Reading a minibinder interface on a DUF2384 protein

The surface this binder covers is mostly helical, with an adjoining loop and a mix of nonpolar, polar and charged side chains. It belongs to the target, a DUF2384 domain-containing protein from Sphingomonadaceae. All structures and binding effects here are predicted by computation, not measured in a laboratory.

Target sequence: MNRPFAKRFNAPRLSPPEAARQGSATNAALKALGATEAVRFLNAHHDGLGGRPIDLAVASAEGLLAVETHLSSLPRE

Starting binder, 72 residues: SSLYEKILSRLGPDGAYILREIEKYYDDEVLSIIFETLEEVLDEHPDDEEAIKTVIQMFHDNILRILEEEKQ

Modelled complex:
Amino acid sequence: MNRPFAKRFNAPRLSPPEAARQGSATNAALKALGATEAVRFLNAHHDGLGGRPIDLAVASAEGLLAVETHLSSLPRE
Amino acid sequence: SSLYEKILSRLGPDGAYILREIEKYYDDEVLSIIFETLEEVLDEHPDDEEAIKTVIQMFHDNILRILEEEKQ
Repeated sequence: MNRPFAKRFNAPRLSPPEAARQGSATNAALKALGATEAVRFLNAHHDGLGGRPIDLAVASAEGLLAVETHLSSLPRE
Repeated sequence: SSLYEKILSRLGPDGAYILREIEKYYDDEVLSIIFETLEEVLDEHPDDEEAIKTVIQMFHDNILRILEEEKQ
């Protein structure tokens, strides 16, 4: 089936910098928390950070830094 | 073996399908970044079977969001 050329969106589509930040945040969470807890952390609303950590990281370099800083403050597992 | 084959060996059948969906939906520039991320994860988490799956699921979730929005 041929899809028509999709509307330009989608808002969820990642640009190259956004994809890089998503990868960095996911890898940082894996390192700090392990796979199970990384998934929970990245996808759950975090009041201290002000949103889902994965969304914050994708949205801006400042968001990625906030997520990485938070993870760096945790005890190592 | 190639990076692709290393990734597939960790994923199993369910993950292989998801990786093909990622290849289908993302353009080459983003795919290069995704594969660089996966290579880094393989190097840093060699014994963690779920690490590769976690990264792939995160990128696949973006595709699922796109598809869900198209249904609206």

Each variant is built from and compared with the working design, the best so far. Swaps always refer to the binder.

Q: What does T54L, in helix 4, do?

A: Predicted affinity is lower. Thr54 packs against the target's Leu30, but the leucine variant has no reliable docked position. The longer side chain may not fit there.

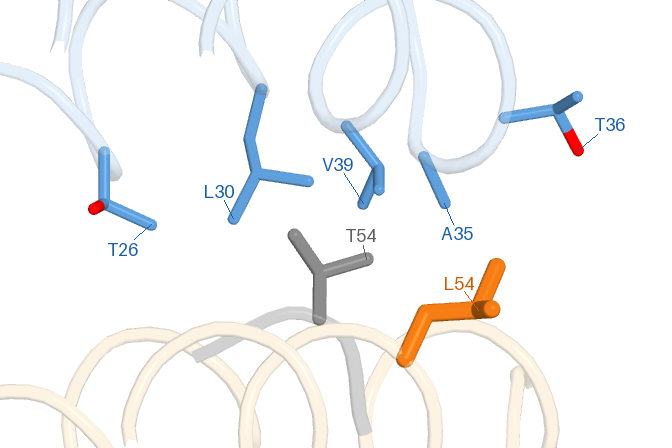
T54L near target Leu30, Ala35 and Val39, with the old side chain gray, the new one orange and target residues blue. Only one of the repeated predictions is pictured each time, with dashes for its possible hydrogen bonds; the text goes by what most predictions agree on, which may be fewer bonds.

Q: How do I33V in helix 3 and V55S in helix 4 fare together?

A: Predicted binding is about the same. Like isoleucine, Val33 rests on the target's Pro16, Ala19 and Ala20, so a smaller nonpolar group seems sufficient. Val55 only grazes target Thr26 and Leu30, and serine still grazes Thr26. Neither swap is kept.

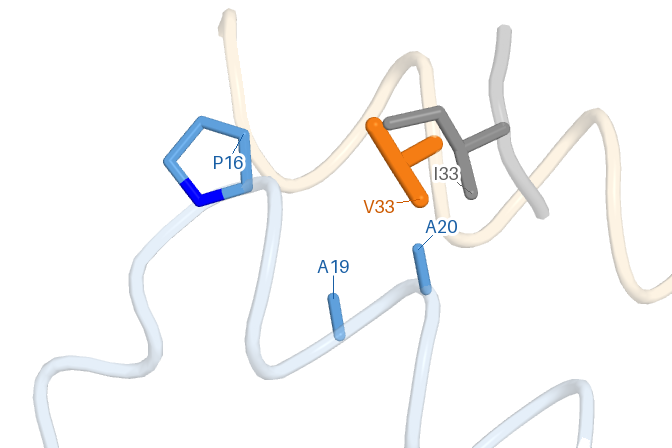
I33V beside target Pro16, Ala19 and Ala20.

Q: What follows from R65D, in helix 4?

A: Predicted binding is far weaker. Arg65 forms a salt bridge with the target's Asp55, despite lying near the positive Arg52. Aspartate would replace that attraction with repulsion, which may be why the variant has no dependable placement.

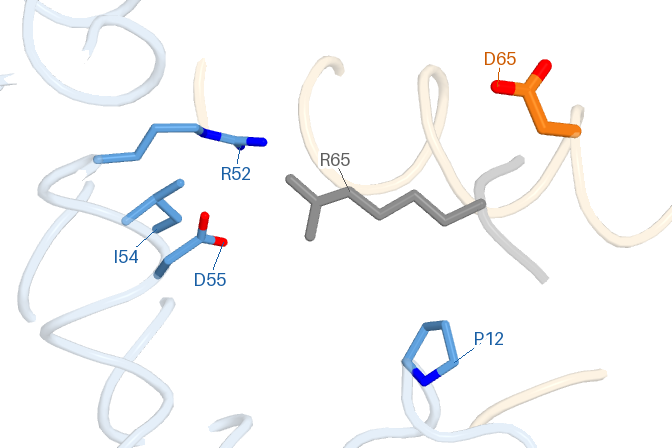
R65D laid onto the earlier design's pose, near target Arg52 and Asp55.

Q: What about D48V, in the loop before helix 4?

A: It is predicted to diminish binding sharply. Asp48 only brushes the target's Ala35, yet with valine the docking becomes uncertain. So slight a contact does not explain the loss, though aspartate might help shape the binder's loop.

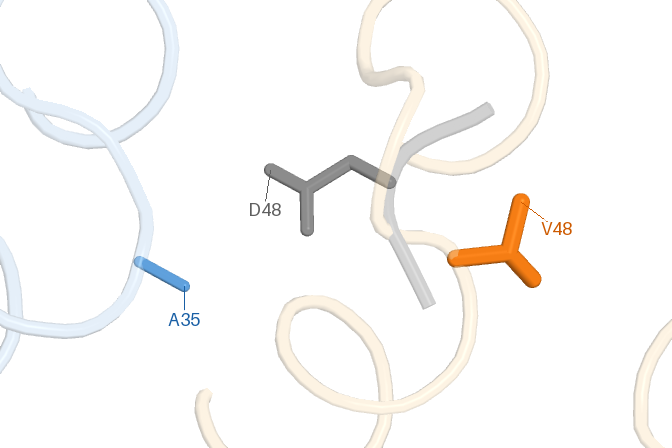
D48V laid onto the earlier design's pose, near target Ala35.

Q: And D48E with R65Q at those same positions?

A: Predicted affinity is much lower, and no trustworthy complex emerges. Glutamate preserves the loop's charge but adds length, while neutral glutamine cannot form a salt bridge with target Asp55. Either swap could be responsible.

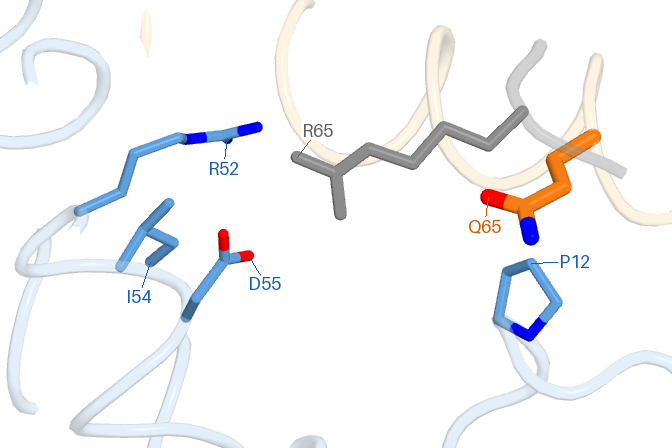
R65Q laid onto the earlier design's pose, near target Arg52 and Asp55.

Q: What happens with V55A and F59A, both in helix 4?

A: The pair is predicted to diminish binding greatly, leaving the binder's position unresolved. Phe59 lies against the target's Leu14, Ala19 and Gln22, whereas Val55 is marginal. Losing the ring is the likelier cause, although the swaps are not separated.

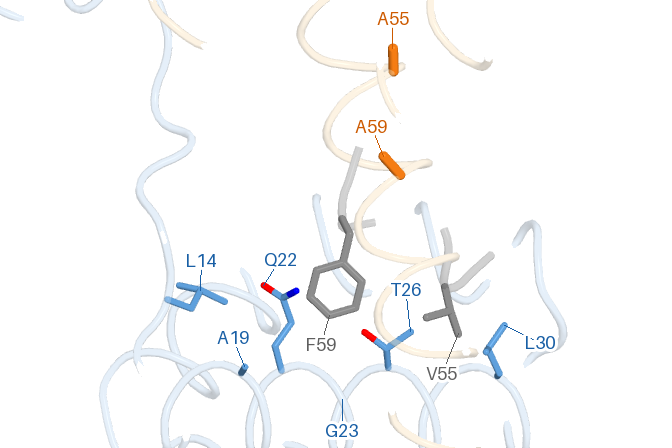
F59A and V55A among target Leu14, Ala19, Gln22, Thr26 and Leu30.

Q: How does I66A, late in helix 4, compare?

A: Predicted affinity is higher. Ile66 presses on the target's Pro12 and Arg13, while alanine just skims Ala11 and Pro12. Reduced contact does not itself explain a gain, but a small side chain may accommodate this target loop more easily. I66A enters the working design.

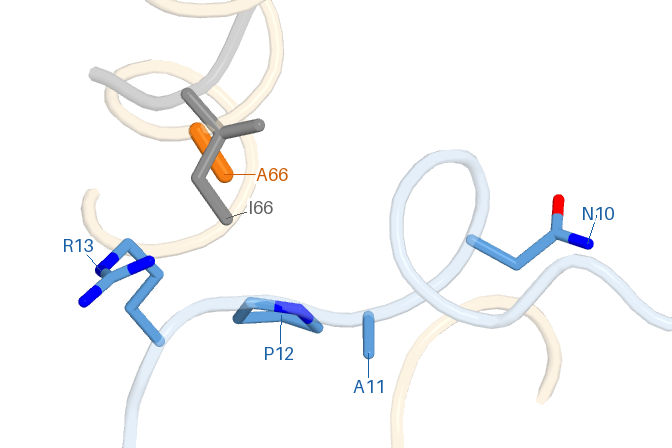
I66A beside target Ala11, Pro12 and Arg13.

Q: What comes of H45Y, in the loop after helix 3, with N62V in helix 4?

A: Predicted binding is weaker. His45 hydrogen-bonds to the target's Asn27 and packs against Leu30 and Lys31; tyrosine offers only a hydrogen bond to the Lys31 backbone. Val62 keeps asparagine's contact with target Leu14 but not its bond to Gln22. The binder's Glu44 also loses its bond to Asn27, so disrupted polar pairing is a plausible cause.

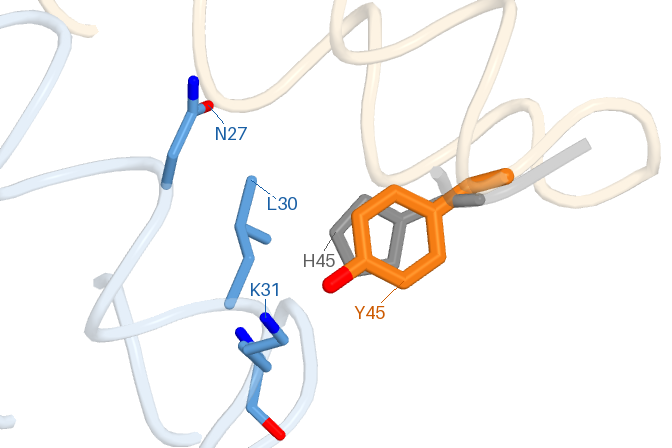
H45Y beside target Asn27, Leu30 and Lys31.

Q: What is the effect of E44K, at the end of helix 3?

A: Predicted affinity is far lower. Glu44 hydrogen-bonds to the target's Asn27, whereas lysine finds no lasting partner. Lysine cannot accept a hydrogen bond, and its charge may be unwelcome near target Lys31.

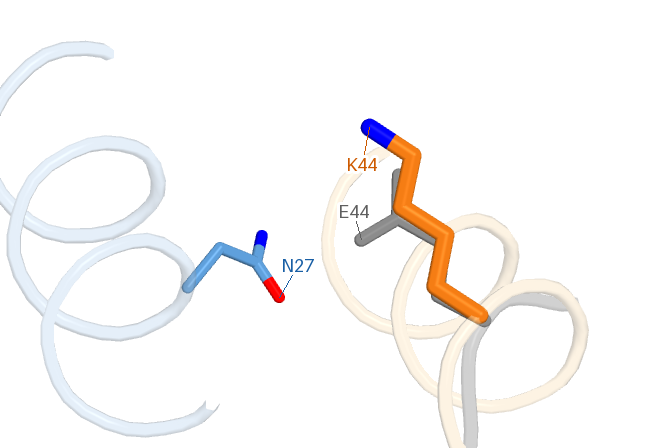
E44K beside target Asn27.

Q: Does E69M, near the end of helix 4, change anything?

A: Predicted binding is essentially unchanged. Glu69 hardly reaches the target's Arg13, and methionine makes no persistent contact, suggesting that this position contributes little. The swap is not kept.

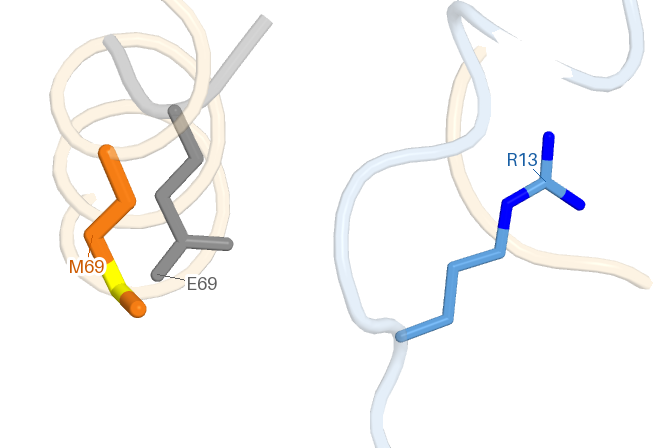
E69M near target Arg13.

Q: How does the binder respond to I33P in helix 3 with F59R in helix 4?

A: Predicted binding is much weaker, with no convincing docked arrangement. Ile33 covers the target's Pro16, Ala19 and Ala20, and Phe59 covers Leu14, Ala19, Gln22 and Gly23. Proline can distort a helix, and arginine brings charge to a largely nonpolar patch, so either could do the damage.

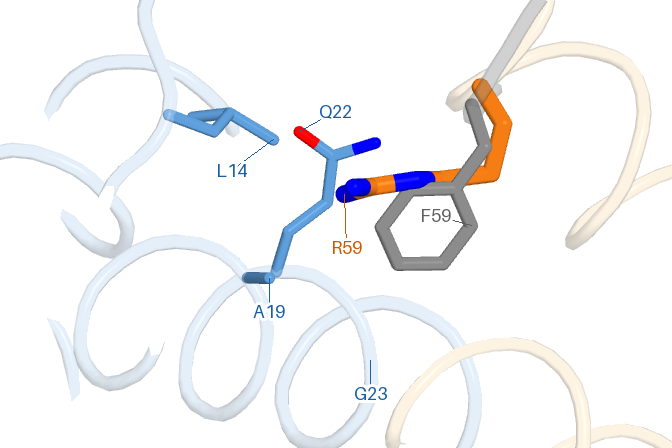
F59R laid onto the earlier design's pose, near target Leu14, Ala19, Gln22 and Gly23.

Q: What results from K24A in helix 2 with F59Y in helix 4?

A: Together they are predicted to boost binding. Tyr59 retains the ring's packing on target Leu14, Ala19 and Gln22 and adds hydrogen bonds to the backbone of Ala19 and Gly23. The binder's Met58 also gains contact with target Asn43. Position 24 has no stable target contact before or after, so the new hydroxyl is the likelier, though unproven, contributor. Both swaps join the working design.

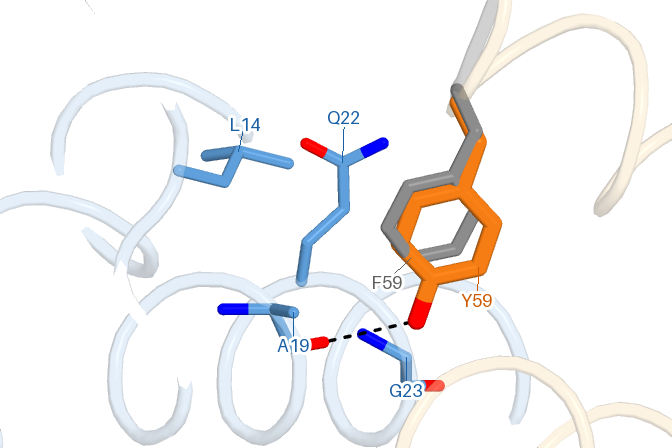
F59Y among target Leu14, Ala19, Gln22 and Gly23.

Q: What do A51V and I63V, both in helix 4, bring?

A: Predicted affinity is much lower. Ala51 sits on the target's Leu30, and valine reaches Ala35 too, while position 63 stays out of steady contact. Binder Glu40 gains a bond to target Asn27, but Glu44 loses its own, His45 leaves target Lys31, and Thr54 leaves Leu30. Extra bulk at 51 may displace these neighbors, though I63V could also matter.

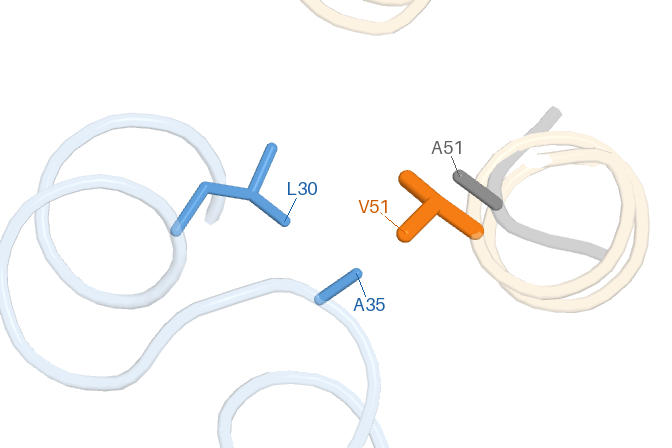
A51V near target Leu30 and Ala35, with the old binder laid onto the new pose.

Q: How about I18M in helix 2 with T54V in helix 4?

A: Predicted binding is stronger. Where Thr54 meets the target's Leu30, valine also engages Ala35 and Val39, and binder Val41 gains contact with Leu30. Valine is threonine-sized but nonpolar, so it may suit this patch without the crowding suspected for leucine. Position 18 has no sustained target contact either way, but its share cannot be separated. Both swaps are carried forward.

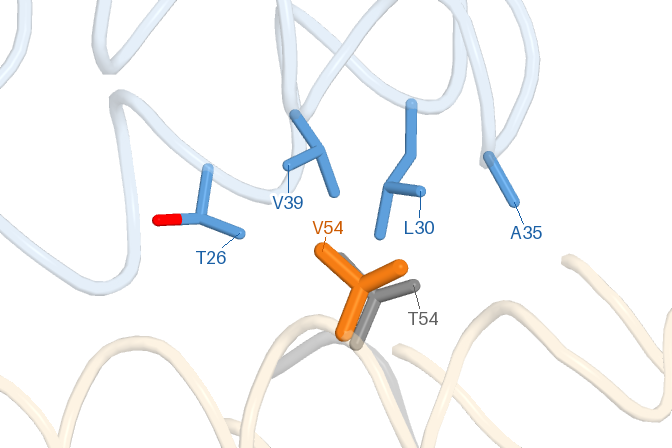
T54V beside target Leu30, Ala35 and Val39.

Q: What is the outcome of E40F in helix 3 with N62G in helix 4?

A: Predicted affinity holds roughly level. Phe40 packs against the target's Asn27, which glutamate only grazes, while Gly62 gives up asparagine's contacts with target Leu14 and Gln22. Binder Tyr25 gains a bond to the target's Pro12 backbone, and Val41 leaves Leu30. Gains and losses may cancel. Neither swap is adopted.

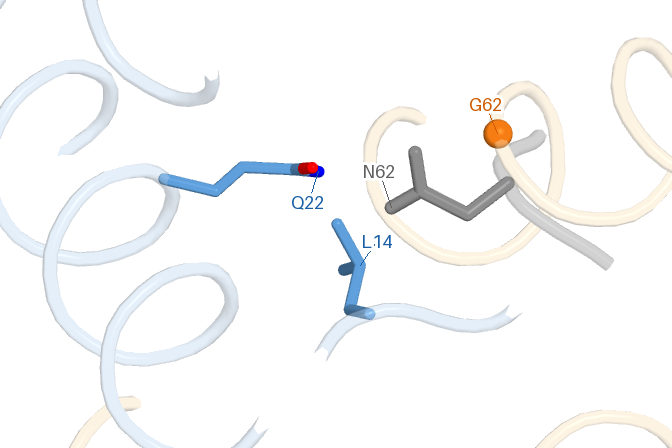
N62G near target Leu14 and Gln22.

Q: What does Y26I, in the loop after helix 2, do alongside A51Y in helix 4?

A: The combination is predicted to diminish binding. Tyr26 rests on the target's Leu14, whereas isoleucine only brushes Lys7. Tyr51 keeps alanine's contact with target Leu30 and adds Gly34, but binder His45 loses its hold on Asn27 and Leu30, and Tyr25 leaves target Arg13. Crowding at 51 is again plausible, as is the loss of the ring at 26.

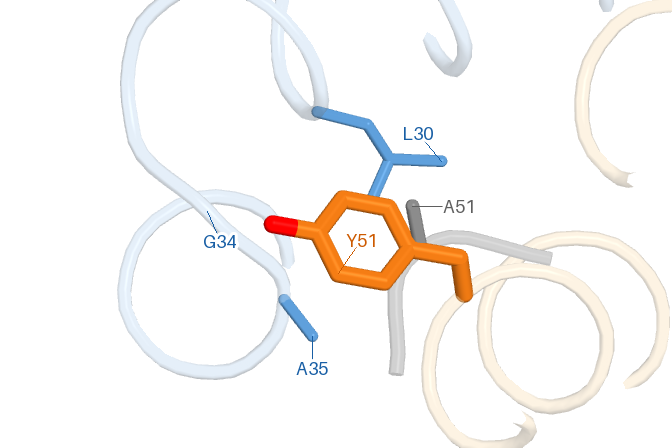
A51Y beside target Leu30, Gly34 and Ala35.

The best design overall carries I18M, K24A, T54V, F59Y and I66A. Its predicted binding is far stronger than the starting binder's, and its interface is modelled with confidence.

Final sequence: SSLYEKILSRLGPDGAYMLREIEAYYDDEVLSIIFETLEEVLDEHPDDEEAIKVVIQMYHDNILRALEEEKQ

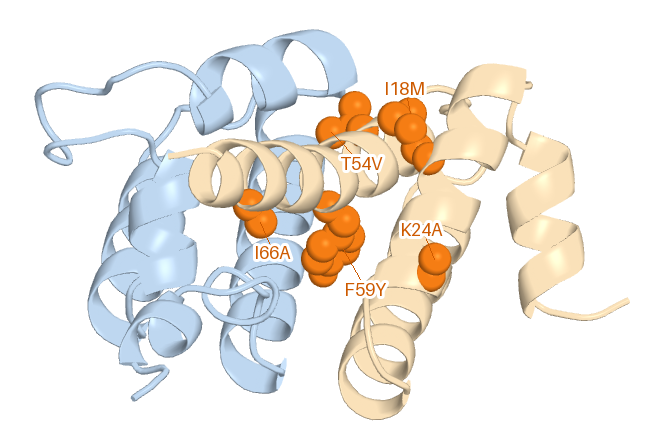
The whole final complex, with the target pale blue, the binder pale orange and side chains that differ from the start as orange spheres.

The predictions favor close-fitting nonpolar packing supported by specific polar partners. On the binder, that means tyrosine at 59 against target Leu14, Ala19 and Gln22, isoleucine or valine at 33 over Pro16, Ala19 and Ala20, and valine at 54 against Leu30, Ala35 and Val39. Alanine is favored at 51 and 66. Binder Glu44 and His45 pair with target Asn27, Glu44 also forms a salt bridge with Lys31 in the final model, and Arg65 pairs with target Asp55. Asp48 is worth retaining, although its role is unexplained.

The predictions disfavor charge reversal at 44 or 65, valine at 48 and leucine at 54. On the less certain evidence of paired swaps, they also discourage bulk at 51, proline at 33, replacing His45, and removing the aromatic ring at 26 or 59.